# Side-chain swaps in a minibinder against a bacterial ATP-binding protein

The target was an ATP-binding protein from the Chlorobium/Pelodictyon group. Its binding site ran along a strand near the N-terminus and took in a neighbouring helix and nearby loops.

Target sequence: MGECVITVRGSVDAYEALREEVRLFAAEEGYGRDFCGQLQLSLKELFVNAVRHGNRGMEHLRITFRFQASLEANGPVLRVSVTDCGSGFALADLADPTSPQFLLRSSGRGMYIISSIAEIVGVERHGPGCTLRLRYAPY

Starting minibinder, 85 residues: MTLIERVKEIYEILGVPVSQRGDILRFRLGGVIFINEVSTLRQAAANLRDIYDFARAVGAPEEALRAFKREVERVEREAEEEARR

In silico complex, binder last:
């Protein structure tokens, strides 16, 4: 099972690169077409949120996605983390940064999409940045 | 030599093939696929430092780590100097 780390800035070109690399990763792991579509939909919302809060006109700010595929007793699992380096404003800072539900408060339709596809495992603050951890059940 | 061409050569010090597509570098190290966008000196320095830490953690050869670290430090210094202007 594979692992992939993607580090980009918050531009349209960077999103296209993210989308293509995730497509390749998902194909290599053998994920089904419907799940790949849901994964891509959730990643779009995650990217938009990271850019909106972490890249407020600061193009040098990084966004890091980590994908870790595994096969567990109940089937395939995909763990995804999204880390921003926002200068004092991150998704976690909008409410209780230790709350797994902060995305539901900070974004309407995007939050519903993400939570309907993935389990939000946790939110961790690292200096100026924040890491959101998610777990998917690929099919 | 462009920044991305320079950064690609620095990553190659670790002994792995590095491919480039546009502003994106792709390589495999320690069983992990890394995809790094190279756009600014500051971003490049940060990415290089992260890869150095990872390469150490997975036991990359010491000679390669030393050479790689020297280039990381050089890029970091240049990024700091650029930021002061």
């Amino acid at each position: 099972m594979g692992e992939c780390v993607i580090t980009v800035r918050g531009s349209v070109d960077a999103y296209e690169a993210l989308r293509e690399e995730v497509r390749l990763f998902a194909a290599e792991e053998g994920y089904g077409r419907d799940f790949c579509g849901q994964l891509q939909l959730s990643l779009k919302e995650l990217f938009v949120n990271a850019v909106r809060h972490g890249n407020r006109g600061m193009e040098h700010l990084r966004i890091t996605f980590r994908f870790q595929a595994s096969l567990e007793a109940n089937g395939p699992v995909l763990r995804v983390s999204v880390t921003d380096c926002g200068s004092g404003f991150a998704l976690a800072d909008l409410a209780d940064p230790t709350s797994p539900q902060f995305l539901l408060r900070s974004s309407g339709r995007g939050m519903y999409i993400i939570s309907s596809i993935a389990e939000i495992v946790g939110v961790e603050r690292h200096g100026p940045g924040c890491t959101l951890r998610l777990r998917y059940a690929p099919y | 030599m462009t920044l991305i061409e320079r950064v690609k050569e620095i990553y190659e010090i670790l002994g792995v093939p590095v491919s480039q597509r546009g502003d994106i570098l792709r390589f495999r190290l320690g069983g992990v696929i890394f995809i790094n966008e190279v756009s600014t000196l500051r971003q490049a320095a940060a990415n290089l430092r992260d890869i150095y830490d990872f390469a150490r953690a997975v036991g990359a050869p010491e000679e390669a780590l030393r050479a790689f670290k020297r280039e990381v430090e050089r890029v970091e210094r240049e990024a700091e100097e650029e930021a002061r202007r």

The structures and binding effects described here were all predicted by a model, and experiments might show something different.

In the starting complex, the binder's third strand lay alongside the target strand, with binder Ile33, Ile35 and Glu37 making backbone hydrogen bonds to target Glu3, Val5 and Thr7. The binder's second strand met the target helix at Ala17 and Glu21, and the binder's second helix faced the target loop carrying His60 and Arg62. Each candidate was made from the best design so far, the incumbent, and compared with it.

1. The first candidate combined Ile24→Asn in the binder's second strand with Glu37→Asp in its third. Predicted binding was reduced, and the starting design remained the incumbent. Ile24 had rested against target Ala17. Glu37 had paired with the backbone of target Thr7, lain against Val8 and Arg9, and held Arg9 through a salt bridge and a hydrogen bond to its backbone. The candidate could not be placed reliably, so its new contacts were unknown. Aspartate keeps the charge with less reach, and asparagine makes a greasy position polar; either could have contributed.

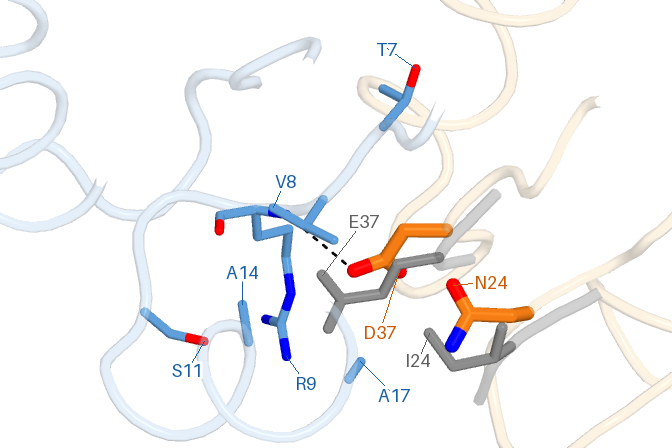
Ile24→Asn and Glu37→Asp near target Thr7, Val8, Arg9 and Ala17, with old side chains in gray, new ones in orange and target residues in blue. Only one of the repeated predictions is pictured each time, with dashes for its possible hydrogen bonds; the text counts only contacts that most of the models share.

2. Ile24→Thr left predicted binding essentially unchanged, and the swap was not kept. Threonine is branched like isoleucine but smaller and more polar, and it only grazed target Ala17. Close packing at this spot therefore seemed to contribute little.

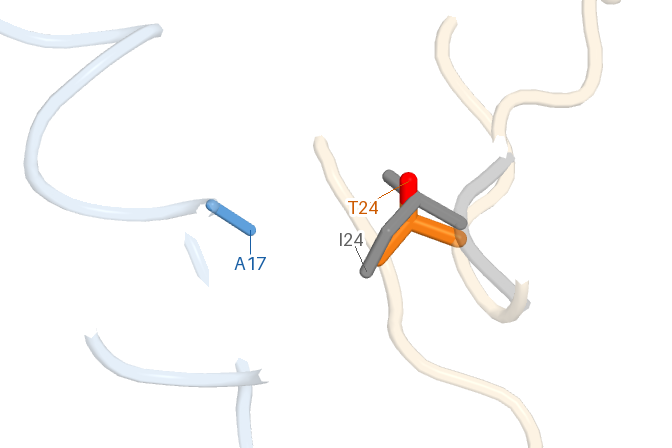
Binder Ile24→Thr beside target Ala17.

3. Gln43→Trp and Ala46→Gly were made together in the binder's second helix. Predicted affinity held about level, so the incumbent stayed. Where Gln43 had only brushed the target loops, tryptophan settled against target Val8, Arg9, Leu61 and Arg62. Glycine, meanwhile, gave up most of alanine's contact with Arg62, and it generally favors helices less. A gain and a loss may have cancelled, or neither swap may have mattered much.

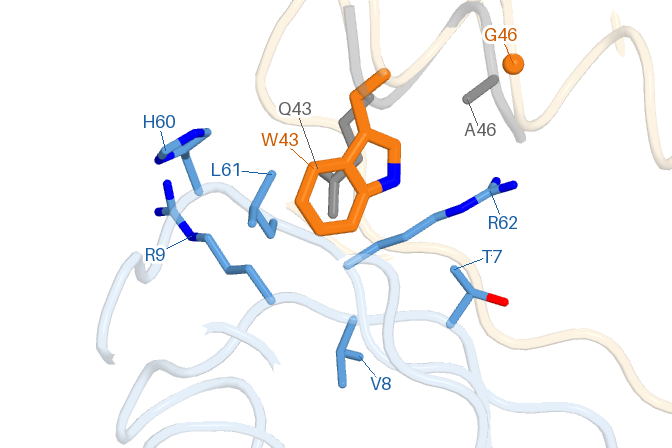
Binder Gln43→Trp and Ala46→Gly with target Val8, Arg9, His60, Leu61 and Arg62.

4. Val32→Phe in the binder's third strand, paired with Asn47→Tyr in its second helix, was predicted to destabilize the complex greatly. Both were dropped. Val32 had sat against target Glu3 and Val5, and Asn47 had hydrogen-bonded to target Arg62. No dependable arrangement emerged for the new complex. The aromatic rings may have been too bulky, or the hydrogen bond may have been missed, but the two swaps could not be judged separately.

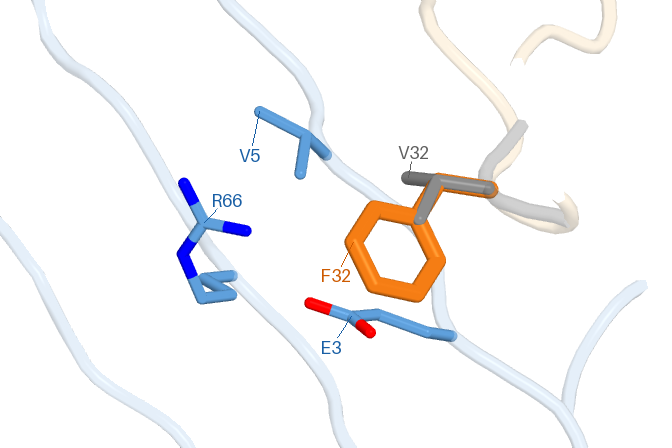
Binder Val32→Phe, overlaid on the earlier pose, with target Glu3, Val5 and Arg66.

5. With Arg26→Glu in the binder's second strand, the modelled interaction got much weaker, and arginine was retained. It had formed a salt bridge with Glu21 on the target helix. The candidate's position on the target was uncertain, but the chemistry suggested a cause: reversing the charge would remove an attraction and set two acidic side chains facing each other.

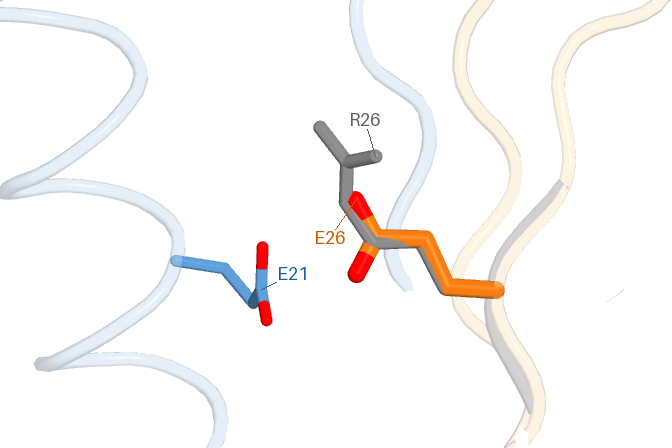
Binder Arg26→Glu, overlaid on the earlier pose, opposite target Glu21.

6. Phe34→His in the binder's third strand raised predicted affinity sharply, and this candidate became the incumbent. Phenylalanine had leaned on target Val5, whereas histidine scarcely reached it, and binder Val32 also lost its contact with Val5. These thinner contacts did not explain the gain. A smaller, more polar ring may have suited the strand's surroundings, though that was only a guess.

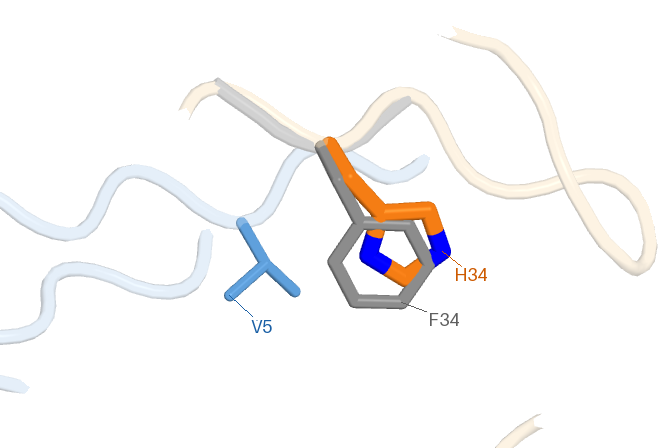
Binder Phe34→His next to target Val5.

7. Ile35→Tyr changed the next residue along the binder strand. Predicted binding was greatly reduced, and the swap was discarded. Isoleucine had fitted against target Ile6 and Glu21, between strand and helix. Tyrosine kept those contacts and the backbone bonds to target Val5 and Thr7, and also reached Cys4. However, binder Arg26 lost its salt bridge to Glu21, and binder Ile33 lost its contact with Cys4. The large ring probably made room for itself at its neighbours' expense.

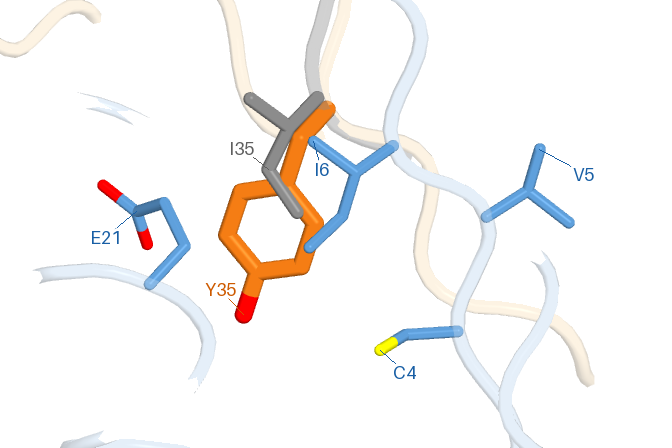
Binder Ile35→Tyr among target Cys4, Val5, Ile6 and Glu21.

8. After Asp50→Tyr in the binder's second helix, predicted affinity fell steeply, leaving the incumbent in place. The salt bridge to target Arg62 gave way to simple packing. Elsewhere, binder Val32, Glu37 and Gln43 gained contacts with target Val5, Ser11 and Arg9, respectively. Yet Val32 came away from target Glu3, and binder Ile33 lost both its backbone bonding to Glu3 and its contact with Cys4. The additions apparently could not repay a missing charge pair and a loosened strand end.

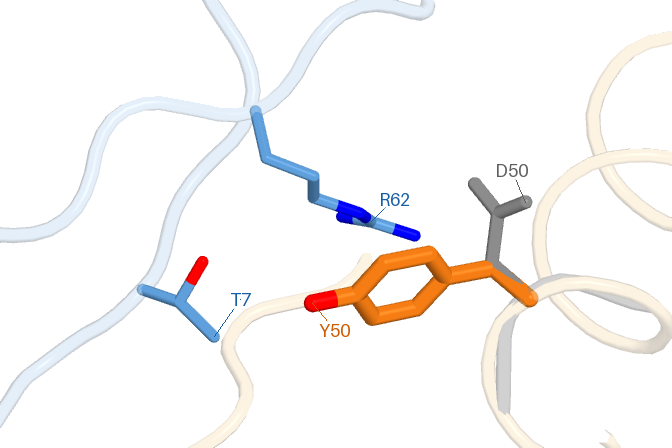
Binder Asp50→Tyr with target Thr7 and Arg62, the earlier binder overlaid on the new pose.

9. This candidate carried Ile35→Val in the binder's third strand and Gln43→Phe in its second helix. The pair was predicted to stabilize the complex, and both swaps joined His34 in the new incumbent. Valine preserved the backbone bonds to target Val5 and Thr7 and the fit against Ile6 and Glu21. Gln43 had by now been resting on target Arg62, and phenylalanine extended that contact across Thr7, Val8, Arg9 and His60. Broader packing or a trimmer strand residue could have helped, but neither was tested alone.

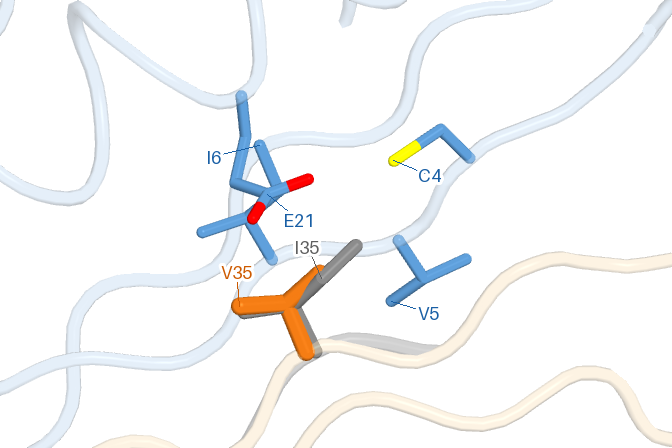
Binder Ile35→Val with target Cys4, Val5, Ile6 and Glu21.

10. His34→Val made the modelled interaction far weaker, so the binder kept histidine. Both residues made only glancing contact with target Val5, which left the difference unexplained. Since histidine had outperformed both a large and a small hydrophobic residue, its polarity or particular shape seemed more relevant than size alone.

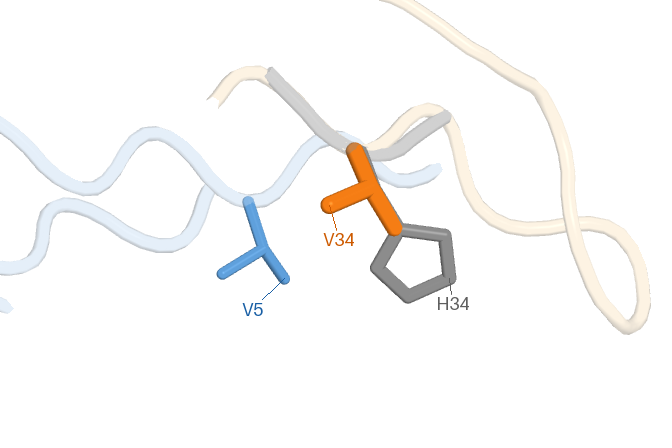
Binder His34→Val beside target Val5.

11. Predicted binding was about the same after Arg42→His in the binder's second helix, and the swap was not adopted. Arginine had lain against target His60, while histidine found no lasting partner on the target. That contact appeared to be dispensable.

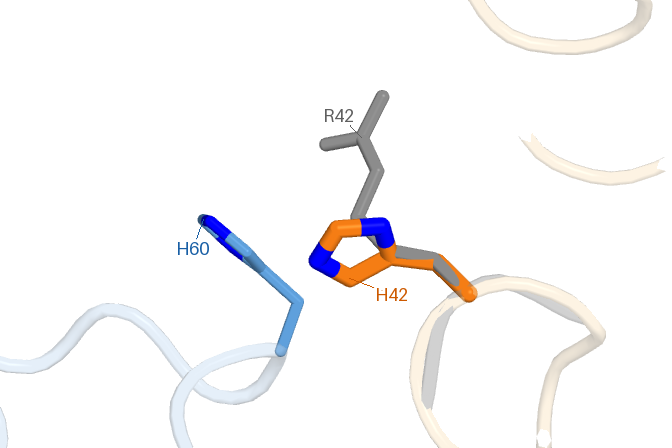
Binder Arg42→His near target His60.

12. Asp50→His was predicted to destabilize the complex severely, and the incumbent stood. Histidine hardly met target Arg62, so the salt bridge disappeared. Binder Ala46 and Asn47 also lost their packing and hydrogen bond to that arginine, although binder Val32 regained contact with target Val5. Together with the tyrosine result, this suggested that a negative charge at position 50 helped anchor Arg62 against the binder helix.

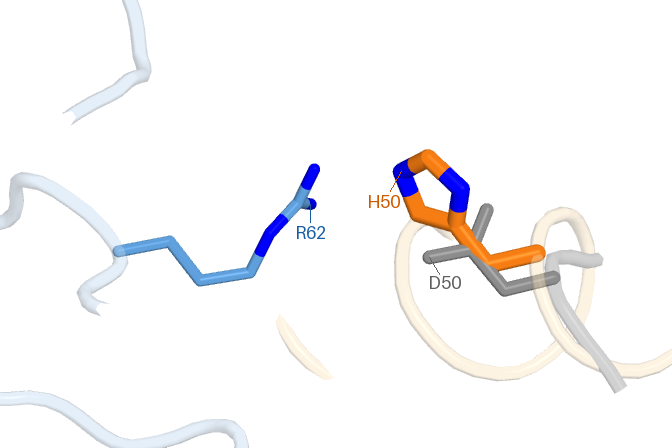
Binder Asp50→His facing target Arg62.

13. Ser39→Ala altered the loop between the binder's third strand and second helix. Predicted affinity rose, and the candidate took over as incumbent. Serine and alanine both sat against target Arg9, so no new contact accounted for the rise. A methyl group may have suited the hydrocarbon part of the arginine better than a hydroxyl, which is costly to remove from water.

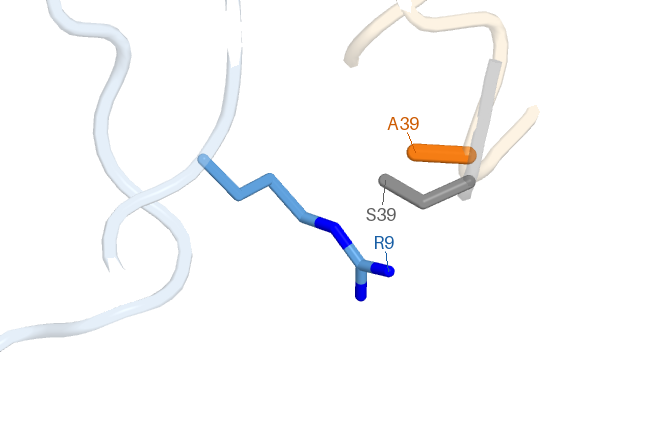
Binder Ser39→Ala alongside target Arg9.

14. Phe43→Tyr, in the binder's second helix, reduced predicted binding and was set aside. In the incumbent, phenylalanine touched target Val8, Arg9 and Arg62. Tyrosine kept the two arginines, lost Val8, and lay against His60 and Leu61, hydrogen-bonding to their backbones. Those bonds may not have covered the cost of burying the hydroxyl and drawing the ring away from Val8.

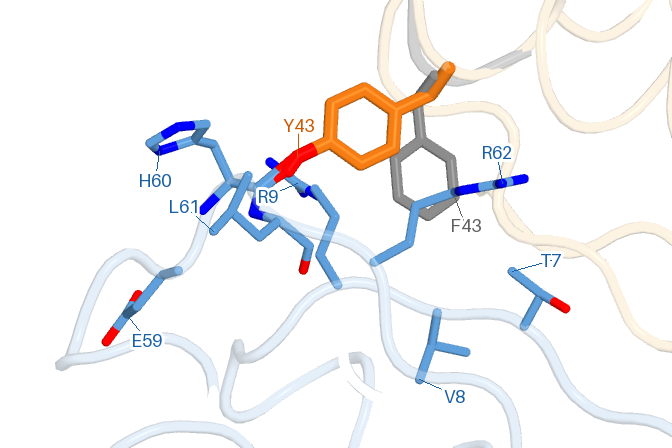
Binder Phe43→Tyr with target Val8, Arg9, His60, Leu61 and Arg62.

15. With Phe43→Thr, the modelled interaction was about as strong as before, and phenylalanine stayed. Threonine still met target Arg9 and Arg62, though it no longer packed against Val8. Neither an aromatic ring nor the Val8 contact therefore seemed essential. This pointed to the placement of tyrosine's hydroxyl as its likelier problem, and cautioned against crediting phenylalanine alone for the gain in candidate 9.

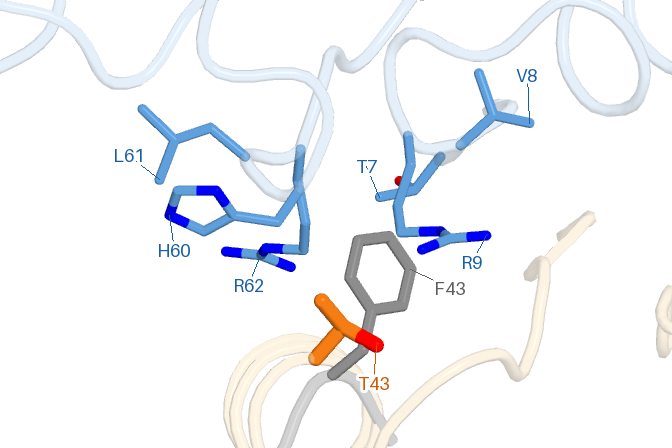
Binder Phe43→Thr with target Val8, Arg9 and Arg62.

16. Arg21→Pro was made in the binder's first strand. Predicted affinity fell, and the incumbent was retained. The arginine had only skimmed target Glu20, and proline made no persistent contact, so the interface offered little explanation. Proline lacks a backbone amide hydrogen and restricts backbone angles, and it may have disturbed the binder's own sheet.

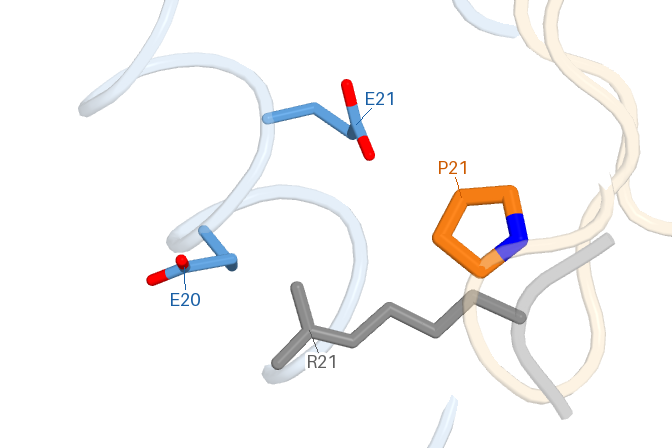
Binder Arg21→Pro near target Glu20 and Glu21.

The best design overall was candidate 13, which carried Phe34→His, Ile35→Val, Ser39→Ala and Gln43→Phe. Its predicted binding was greatly improved over the start, and its interface was modelled with confidence.

Final sequence: MTLIERVKEIYEILGVPVSQRGDILRFRLGGVIHVNEVATLRFAAANLRDIYDFARAVGAPEEALRAFKREVERVEREAEEEARR

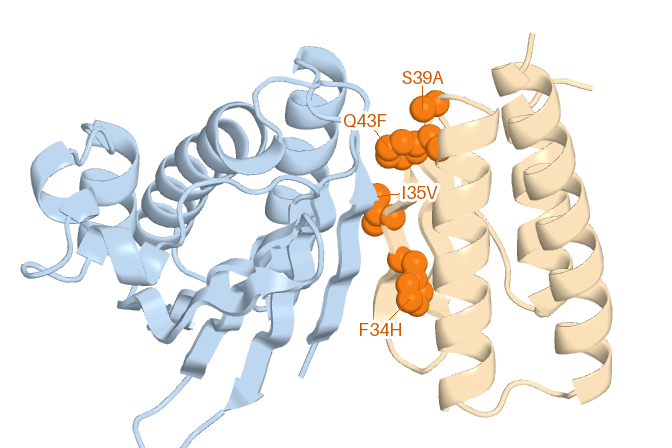
The whole final complex, with the target in pale blue, the binder in pale orange and side chains that differ from the start as orange spheres.

Against this target, the predictions favored a binder strand paired through positions 33, 35 and 37 with the backbone of target Glu3, Val5 and Thr7. Complementary charges surrounded that pairing: binder Arg26 with target Glu21, binder Glu37 with target Arg9, and binder Asp50, supported by Ala46 and Asn47, with target Arg62. Single swaps backed the importance of Arg26 and Asp50, while Glu37 was changed only in combination.

Among the other binder positions, the predictions preferred histidine at 34, a compact branched hydrophobic residue at 35, alanine at 39, and phenylalanine or threonine at 43 against the two target arginines. Threonine at 24 and histidine at 42 were tolerated. They argued against reversing the charge at 26, removing it at 50, and placing phenylalanine or valine at 34, tyrosine at 35 or 43, or proline at binder position 21.